# Mutating a nanobody against a DUF4314 domain-containing protein

The target is a DUF4314 domain-containing protein, or possibly one domain of it: MNKLLSCRYNMDTNRVEARFADGSAVAIDCVAIEDEYGSTPAQRAELDWLLCNRPLEYAQLVLGGEMEHYLSLGCDHGRLED

The starting nanobody, numbered sequentially along its chain like the target, is: QLQLVESGGGLVQPGGSLRLSCEASGFTVSNYFMGWYRQAPGKQRELVAYITKSGIIAYADSVKGRFTISRDNAKNTVYLQMNSLRPEDTAIYYCAKIVFSNYSLLVDYWGKGTPVTVSS

Predicted starting complex, target first:
Amino acid sequence: MNKLLSCRYNMDTNRVEARFADGSAVAIDCVAIEDEYGSTPAQRAELDWLLCNRPLEYAQLVLGGEMEHYLSLGCDHGRLED
Amino acid sequence: QLQLVESGGGLVQPGGSLRLSCEASGFTVSNYFMGWYRQAPGKQRELVAYITKSGIIAYADSVKGRFTISRDNAKNTVYLQMNSLRPEDTAIYYCAKIVFSNYSLLVDYWGKGTPVTVSS
């Protein structure tokens, strides 16, 4: 079982750095993710909220290909940022 | 029928290069994580590299800077370019179809493997 163990958002590079139990690591380019999934201000705000508050969930959604579905269910945190 | 066919392995001297290919059939490689694992004699199978659906790439620390994974969606093929090969890279290299779910990477299907021997 190769579990996602940790994530860290690196503000200097604007990347989420994800590490797995087998020692592998992935860096997620947050600009690329916003370009792909952040079509609306609410979606971009939800992405920003995930980055700041739930980086493990952000990495799971990106790497699992589930971000589009997640954002389609609502952007609760995007509304609150206004 | 789902199939992964690896090729390009062989015997090479230290410092040399090889390019492994993995041709997939029965599914579209860009819809899944695809990866390369390796297993040396008497050791557990270990991750070498993978590429996500969106093209994000991860490498094992032992191969960073020497190996490059890539994908050709038109040929439904994944590659592993291996440079600066060392004797410790000797292993059977397996292509893998990977599912990422519930915070875990799980191999859904293994290829048959292609042997790589690095020896002087």

All structures and binding effects described here are computed predictions, and none has been measured.

1. Does the binder carrying I56F and L105R bind the target more tightly than the starting design? No; predicted binding is weaker, and the starting design remains the incumbent. Binder I56, in CDR2, only grazes target V62, while binder L105, in CDR3, rests against target F20 and forms a main-chain hydrogen bond with target N2. The variant cannot be placed reliably on the target. A charged arginine may suit the nonpolar F20 ring poorly, or phenylalanine may crowd position 56, but the two effects cannot be separated.

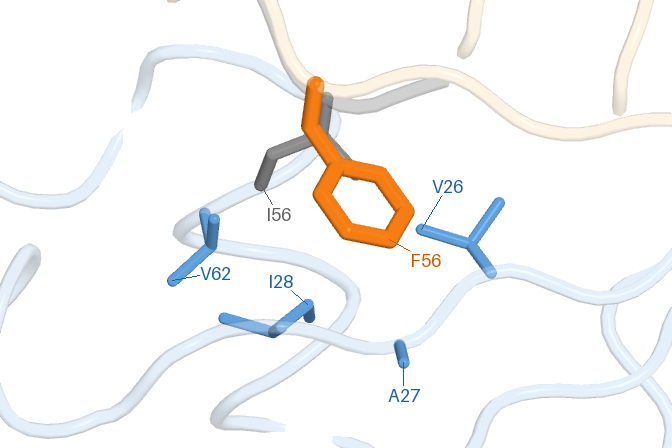
I56F overlaid on the earlier design's pose, with the old side chain in gray, the new one in orange and target V26, A27, I28 and V62 in blue. In every panel, a dashed line is a polar contact in that particular model; a bond that most other predictions lack is treated as absent in the text.

2. Is T52N a neutral change as far as binding goes? No, it is predicted to be highly beneficial, and the variant becomes the incumbent. In CDR2, threonine makes only slight contact with target L63, whereas asparagine hydrogen-bonds to the backbone of target V62. Its amide reaches farther than the threonine hydroxyl, which probably lets it meet a polar main-chain group at the end of this helix. Elsewhere, binder I56, K64 and Y103 gain packing against target E36, R15 and E57, respectively.

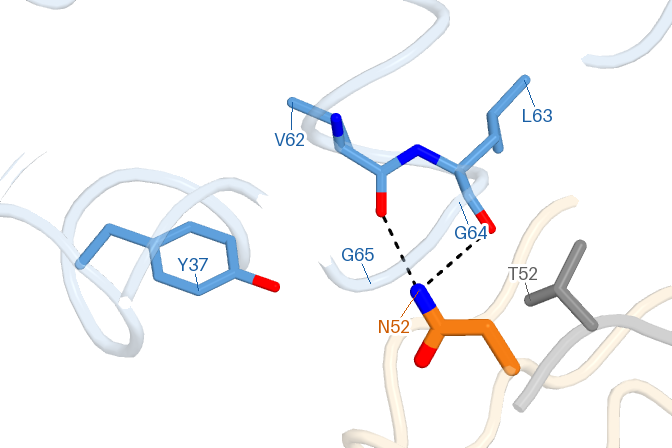
T52N with target Y37, V62, L63, G64 and G65.

3. Would A58L be a step backward for this binder? Yes, modelled binding worsens sharply, so alanine stays. Binder A58, in CDR2, sits against V26 and I28 on a target strand, and with leucine no dependable binding arrangement emerges. Leucine matches these neighbours in hydrophobicity, so size is the likely problem: a space that fits a methyl group may have no room for a longer, branched side chain.

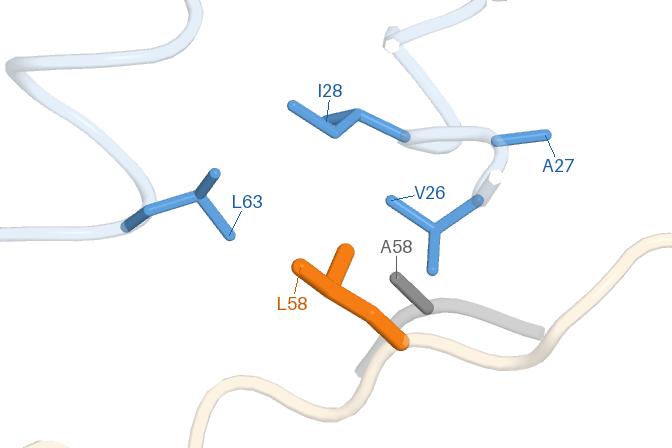
A58L with target V26, A27, I28 and L63.

4. Does the variant with A58I and F100H hold on to the target more tightly? Seemingly not; its predicted grip loosens greatly, and neither mutation is kept. In the incumbent, A58 meets target V26 and I28, and F100 of CDR3 lies against target F20, Q60 and L63. The variant's placement is too uncertain to assign contacts. Isoleucine may crowd the strand as leucine seems to, and the more polar histidine may fit a largely nonpolar patch poorly. Either or both could be responsible.

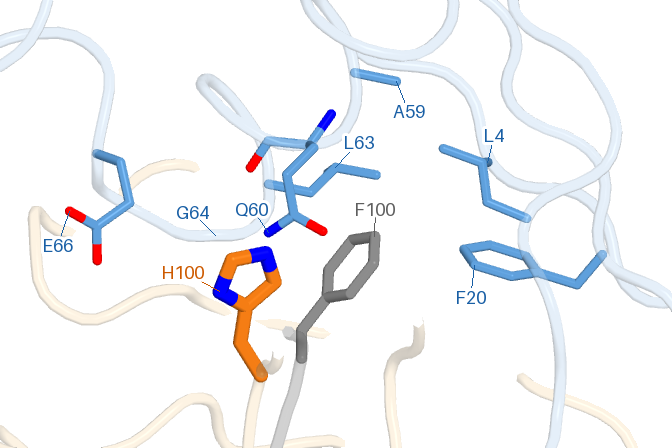
F100H overlaid on the earlier design's pose, with target L4, F20, A59, Q60, L63, G64 and E66.

5. Does binding rise after Y32D and S104E? Yes, it rises in the prediction, and both mutations join T52N in the incumbent. Binder position 32, in CDR1, has no consistent target contact with either side chain. In CDR3, S104 only skims target M1 through L4 and Q60, but glutamate lies along target M1 and K3 and forms a salt bridge with that lysine. Binder framework residue L47 also gains a backbone hydrogen bond to target S24. Charge pairing is a plausible cause, although a contribution from Y32D cannot be excluded.

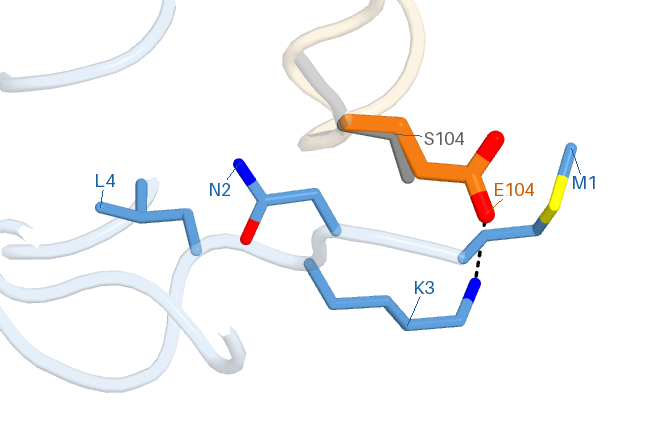
S104E with target M1, N2, K3 and L4.

6. With S54Y and Y59I, does the binder bind more tightly than the incumbent? No; computed binding is weaker, and both CDR2 mutations are dropped. Binder S54 lightly touches target E36, Y37 and G65; tyrosine presses against them and hydrogen-bonds to target E68. Binder position 59 keeps its main-chain bond with target A27, while binder N52 loses a hydrogen bond that it makes to the backbone of target L63 in the incumbent. The contacts do not clearly explain the decline, but they show that a residue can gain contacts while the design as a whole loses ground.

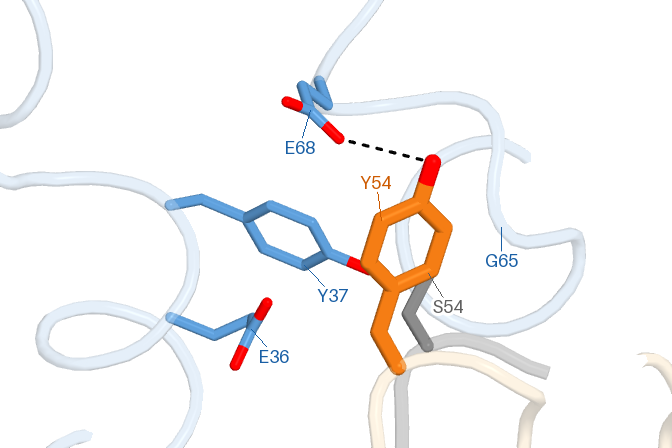
S54Y with target E36, Y37, G65 and E68.

7. Is S101Y neutral for binding? Yes, it is predicted to be about neutral, and the incumbent keeps its serine. This CDR3 residue only brushes target Q60, whether it is serine or tyrosine. Although it adjoins the closely packed binder F100, the added ring apparently finds neither a surface to cover nor an obstacle.

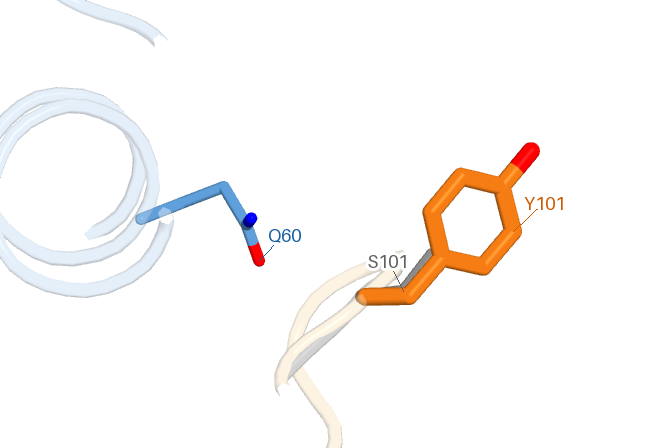
S101Y with target Q60.

8. Would Y50D together with Y59P set this binder back? Yes, predicted binding becomes much worse, and the incumbent stands. In CDR2, Y50 leans on target L63 and hydrogen-bonds to its backbone, while Y59 pairs its main chain with that of target A27. The variant yields no trustworthy complex. Aspartate lacks the reach and aromatic surface of tyrosine, and proline constrains the backbone and has no amide hydrogen to donate. Either loss could plausibly unseat CDR2.

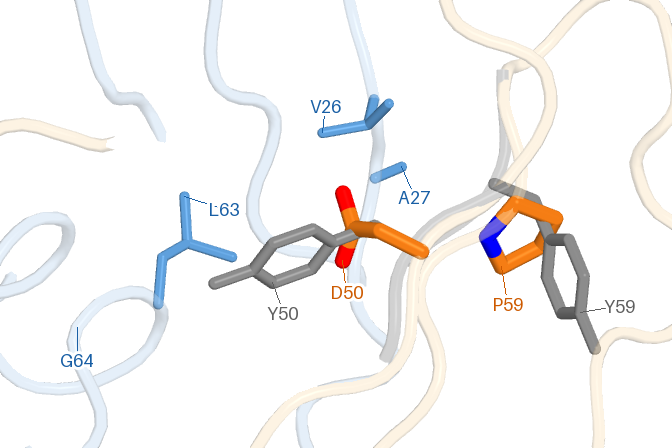
Y50D and Y59P overlaid on the earlier design's pose, with target V26, A27, L63 and G64.

9. Does the N52G variant hold the target more firmly? Seemingly not; its modelled grip is far looser, so asparagine is retained. Binder N52 hydrogen-bonds to the backbone of target V62 and L63, whereas glycine makes no lasting contact. Binder Y103 also loses its packing against target E57, and new contacts from binder F33 to target G65 and binder I56 to target I33 do not compensate. Together with step 2, this suggests that the site needs a polar group with a reach that neither glycine nor threonine supplies.

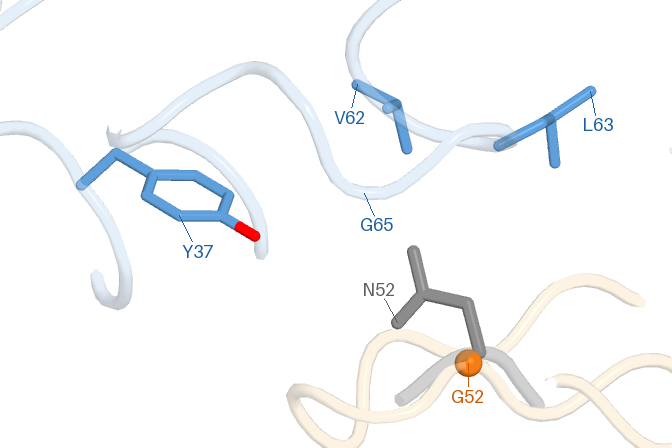
N52G with target Y37, V62, L63 and G65.

10. Does binding rise after I57T and E104D? No, it stays roughly flat in the prediction, and neither is adopted. Binder I57, in CDR2, hardly reaches target A27 and I28, and threonine has no regular contact. At binder position 104, the shorter aspartate still meets target K3 but gives up the salt bridge and the packing with target M1. Hydrogen bonds from binder N52 to target L63 and binder N102 to target Q60 disappear, while binder F100 gains packing with target G64 and binder L105 gains a backbone hydrogen bond to target N2. These shifts may cancel, or the salt bridge itself may contribute little.

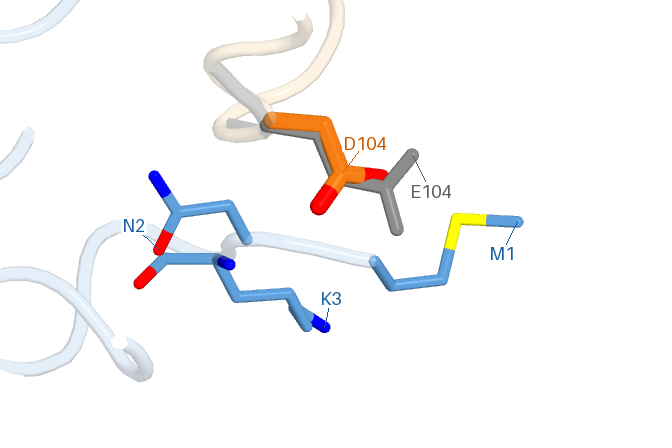
E104D with target M1, N2 and K3.

11. Does the variant with S54G and Y59R bind more tightly than the incumbent? No; binding is predicted to be weaker, and the pair is discarded. Of the faint contacts that binder S54 makes with target E36, Y37 and G65, glycine keeps only the one with E36. Arginine preserves the main-chain bond to target A27, and binder N52 loses its bond to target L63, a loss tolerated in step 10. As in step 6, binder S54, Y59 or both appear to matter in a way the contacts leave unclear.

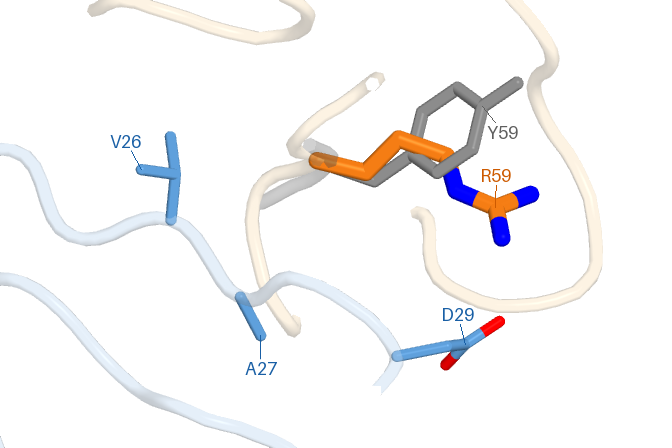
Y59R with target V26, A27 and D29.

12. Is L105V a neutral change? No, it is computed to be detrimental, and leucine stays. Both residues make the main-chain bond with target N2 and rest against target F20. Elsewhere, binder F100 gains contact with target G64, and binder L47 loses its backbone hydrogen bond to target S24. The local partners are unchanged and offer no clear cause, though the shorter, β-branched valine may fill the space beside F20 less well.

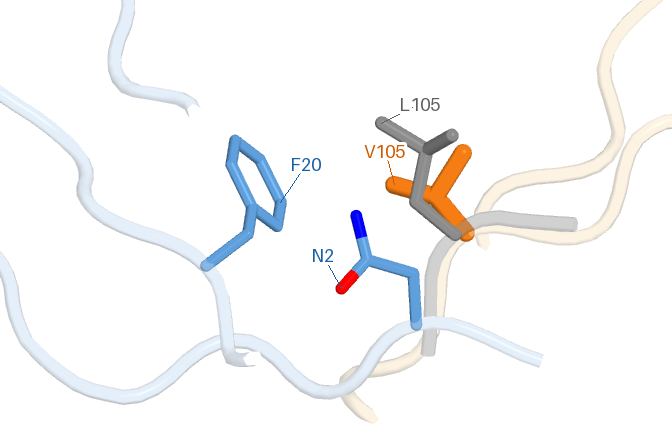
L105V with target N2 and F20.

13. Would L105F be a step backward? Yes, modelled binding worsens greatly, and the incumbent is unchanged. Phenylalanine keeps leucine's contacts with target N2 and F20 and also reaches target L63. Binder L47 loses its contacts with target S24 and V26, and binder N52 its bond to target L63, while binder F33, I56 and D61 newly engage target G65, I33 and A25, respectively. Such scattered changes suggest that the bulky ring shifts the whole nanobody. Leucine may simply have the best size and shape of the residues tried here.

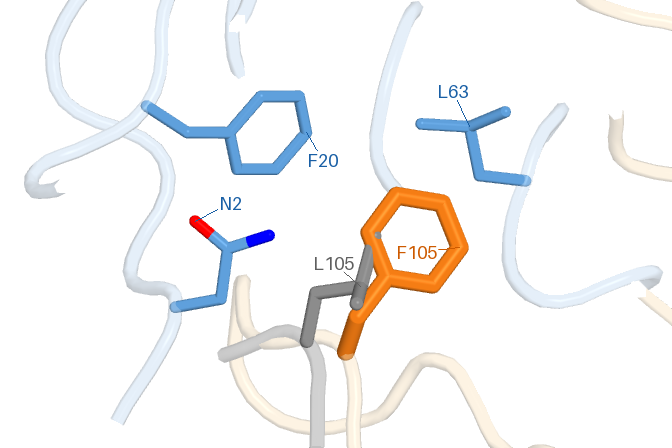
L105F with target N2, F20 and L63.

14. Now that the incumbent also carries Y32D and S104E, does its A58L variant hold on more tightly? Seemingly not; the predicted grip is again far weaker, and alanine remains. Binder A58 lies against target V26, and leucine once more leaves the complex without a reliable arrangement. The same result in a second background strengthens the inference that there is little room against this strand.

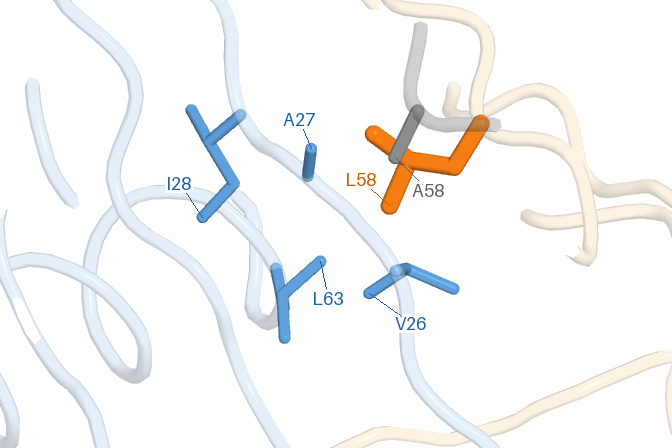
A58L beside target V26, A27, I28 and L63.

15. Does binding rise after I57V? No, computed binding stays about level, so isoleucine is kept. Both side chains make only glancing contact with target A27 and I28, so trimming one carbon probably removes little from the interface. Binder E104 gains a hydrogen bond to the backbone of target M1 and binder N52 loses its bond to target L63, with no evident net effect.

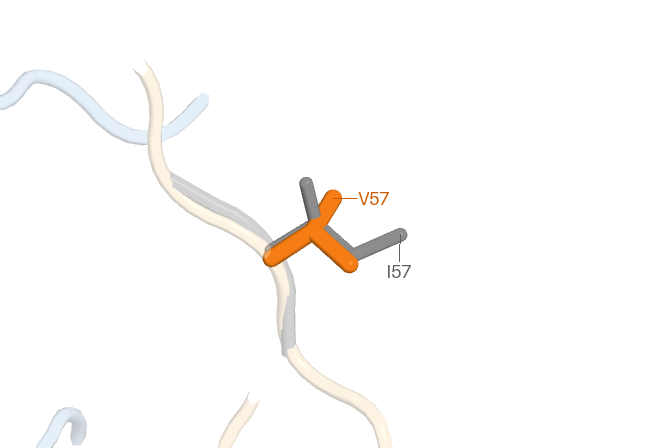
I57V, with no target residue near enough to be drawn.

16. Does the F33N variant bind the target more tightly than the incumbent? Yes, it is predicted to bind more tightly, and it becomes the new incumbent. Binder F33, in CDR1, sits against target G64, whereas asparagine only skims target L63 and G64. Binder K53 gains a salt bridge with target E66 and binder F100 gains packing against target G64, although binder N52 loses its bond to target L63. The benefit may be indirect, with a smaller, polar residue letting its neighbours settle around the end of the target helix.

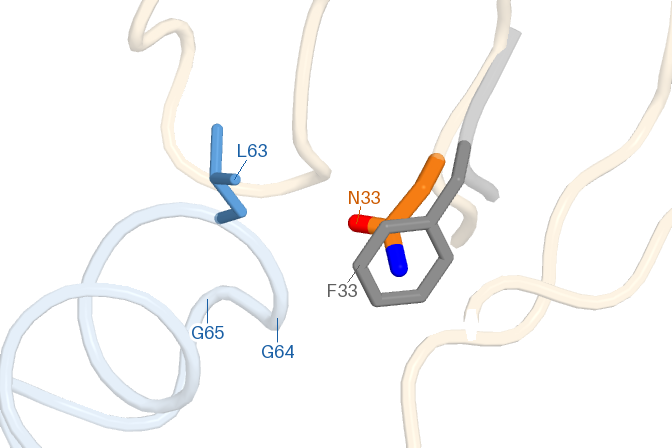
F33N with target L63, G64 and G65.

17. Is K53N neutral as far as binding goes? Yes, it is about neutral in the prediction, and lysine stays. Binder K53, in CDR2, lies against target G65 and pairs with target E66. The shorter, uncharged asparagine loses that salt bridge and merely grazes target G64 and G65, while binder F100 gains a backbone hydrogen bond to target Q60. Salt bridges often add little because water already stabilizes the separate charges, and this one is unlikely to be the whole explanation for step 16.

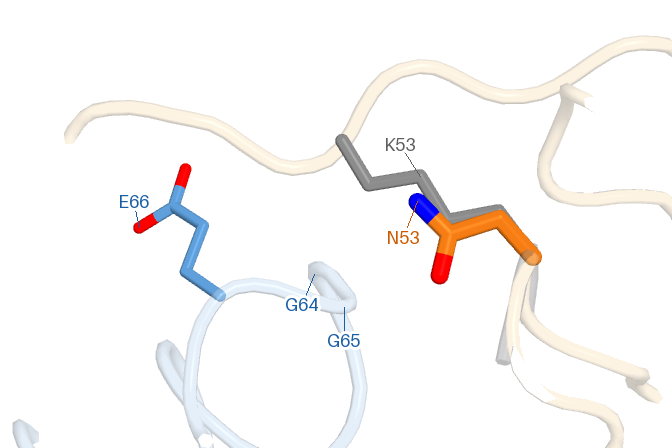
K53N with target G64, G65 and E66.

The best design overall carries Y32D, F33N, T52N and S104E, has a confidently modelled interface, and is predicted to bind far better than the starting nanobody. Its sequence is: QLQLVESGGGLVQPGGSLRLSCEASGFTVSNDNMGWYRQAPGKQRELVAYINKSGIIAYADSVKGRFTISRDNAKNTVYLQMNSLRPEDTAIYYCAKIVFSNYELLVDYWGKGTPVTVSS

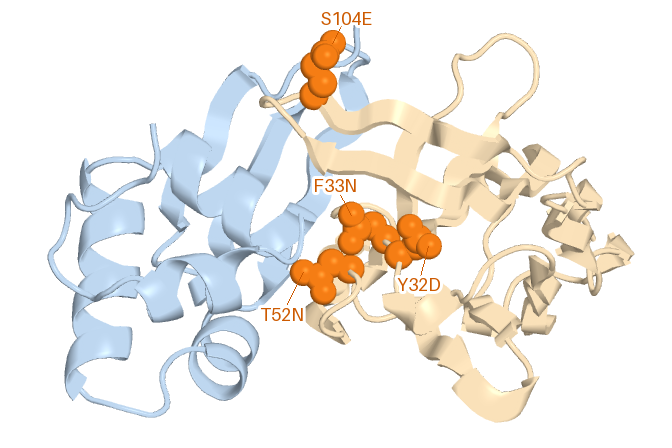
The whole final complex, with the target in pale blue, the binder in pale orange and the side chains changed by Y32D, F33N, T52N and S104E as orange spheres.

For this target, the predictions favor a binder that combines backbone hydrogen bonds with closely fitted nonpolar side chains. In CDR2, the clearest preferences are asparagine at 52, reaching the backbone of target V62, and a small alanine at 58, against target V26 and I28. Binder Y50 engages target L63, binder S54 hydrogen-bonds to target Y37 in the final complex, and binder Y59 pairs with the main chain of target A27. These three look worth keeping, although they are tested only in paired mutations.

In CDR3, the modelled interface rests on F100 in the patch around target L4, F20 and L63, and on Y103 and L105, which pair with the main chain of target L4 and N2. The predictions prefer leucine at 105 to either valine or phenylalanine. They also favor acidic residues at binder positions 32 and 104, introduced together, and asparagine over phenylalanine at 33. Binder positions 53, 57 and 101 tolerate the substitutions tried without gaining from them. The changes to avoid, as far as these predictions go, are added bulk at 58 or 105, a shorter side chain at 105, loss of the amide at 52 and, less certainly, proline at 59 or more polar replacements for Y50, F100 and L105.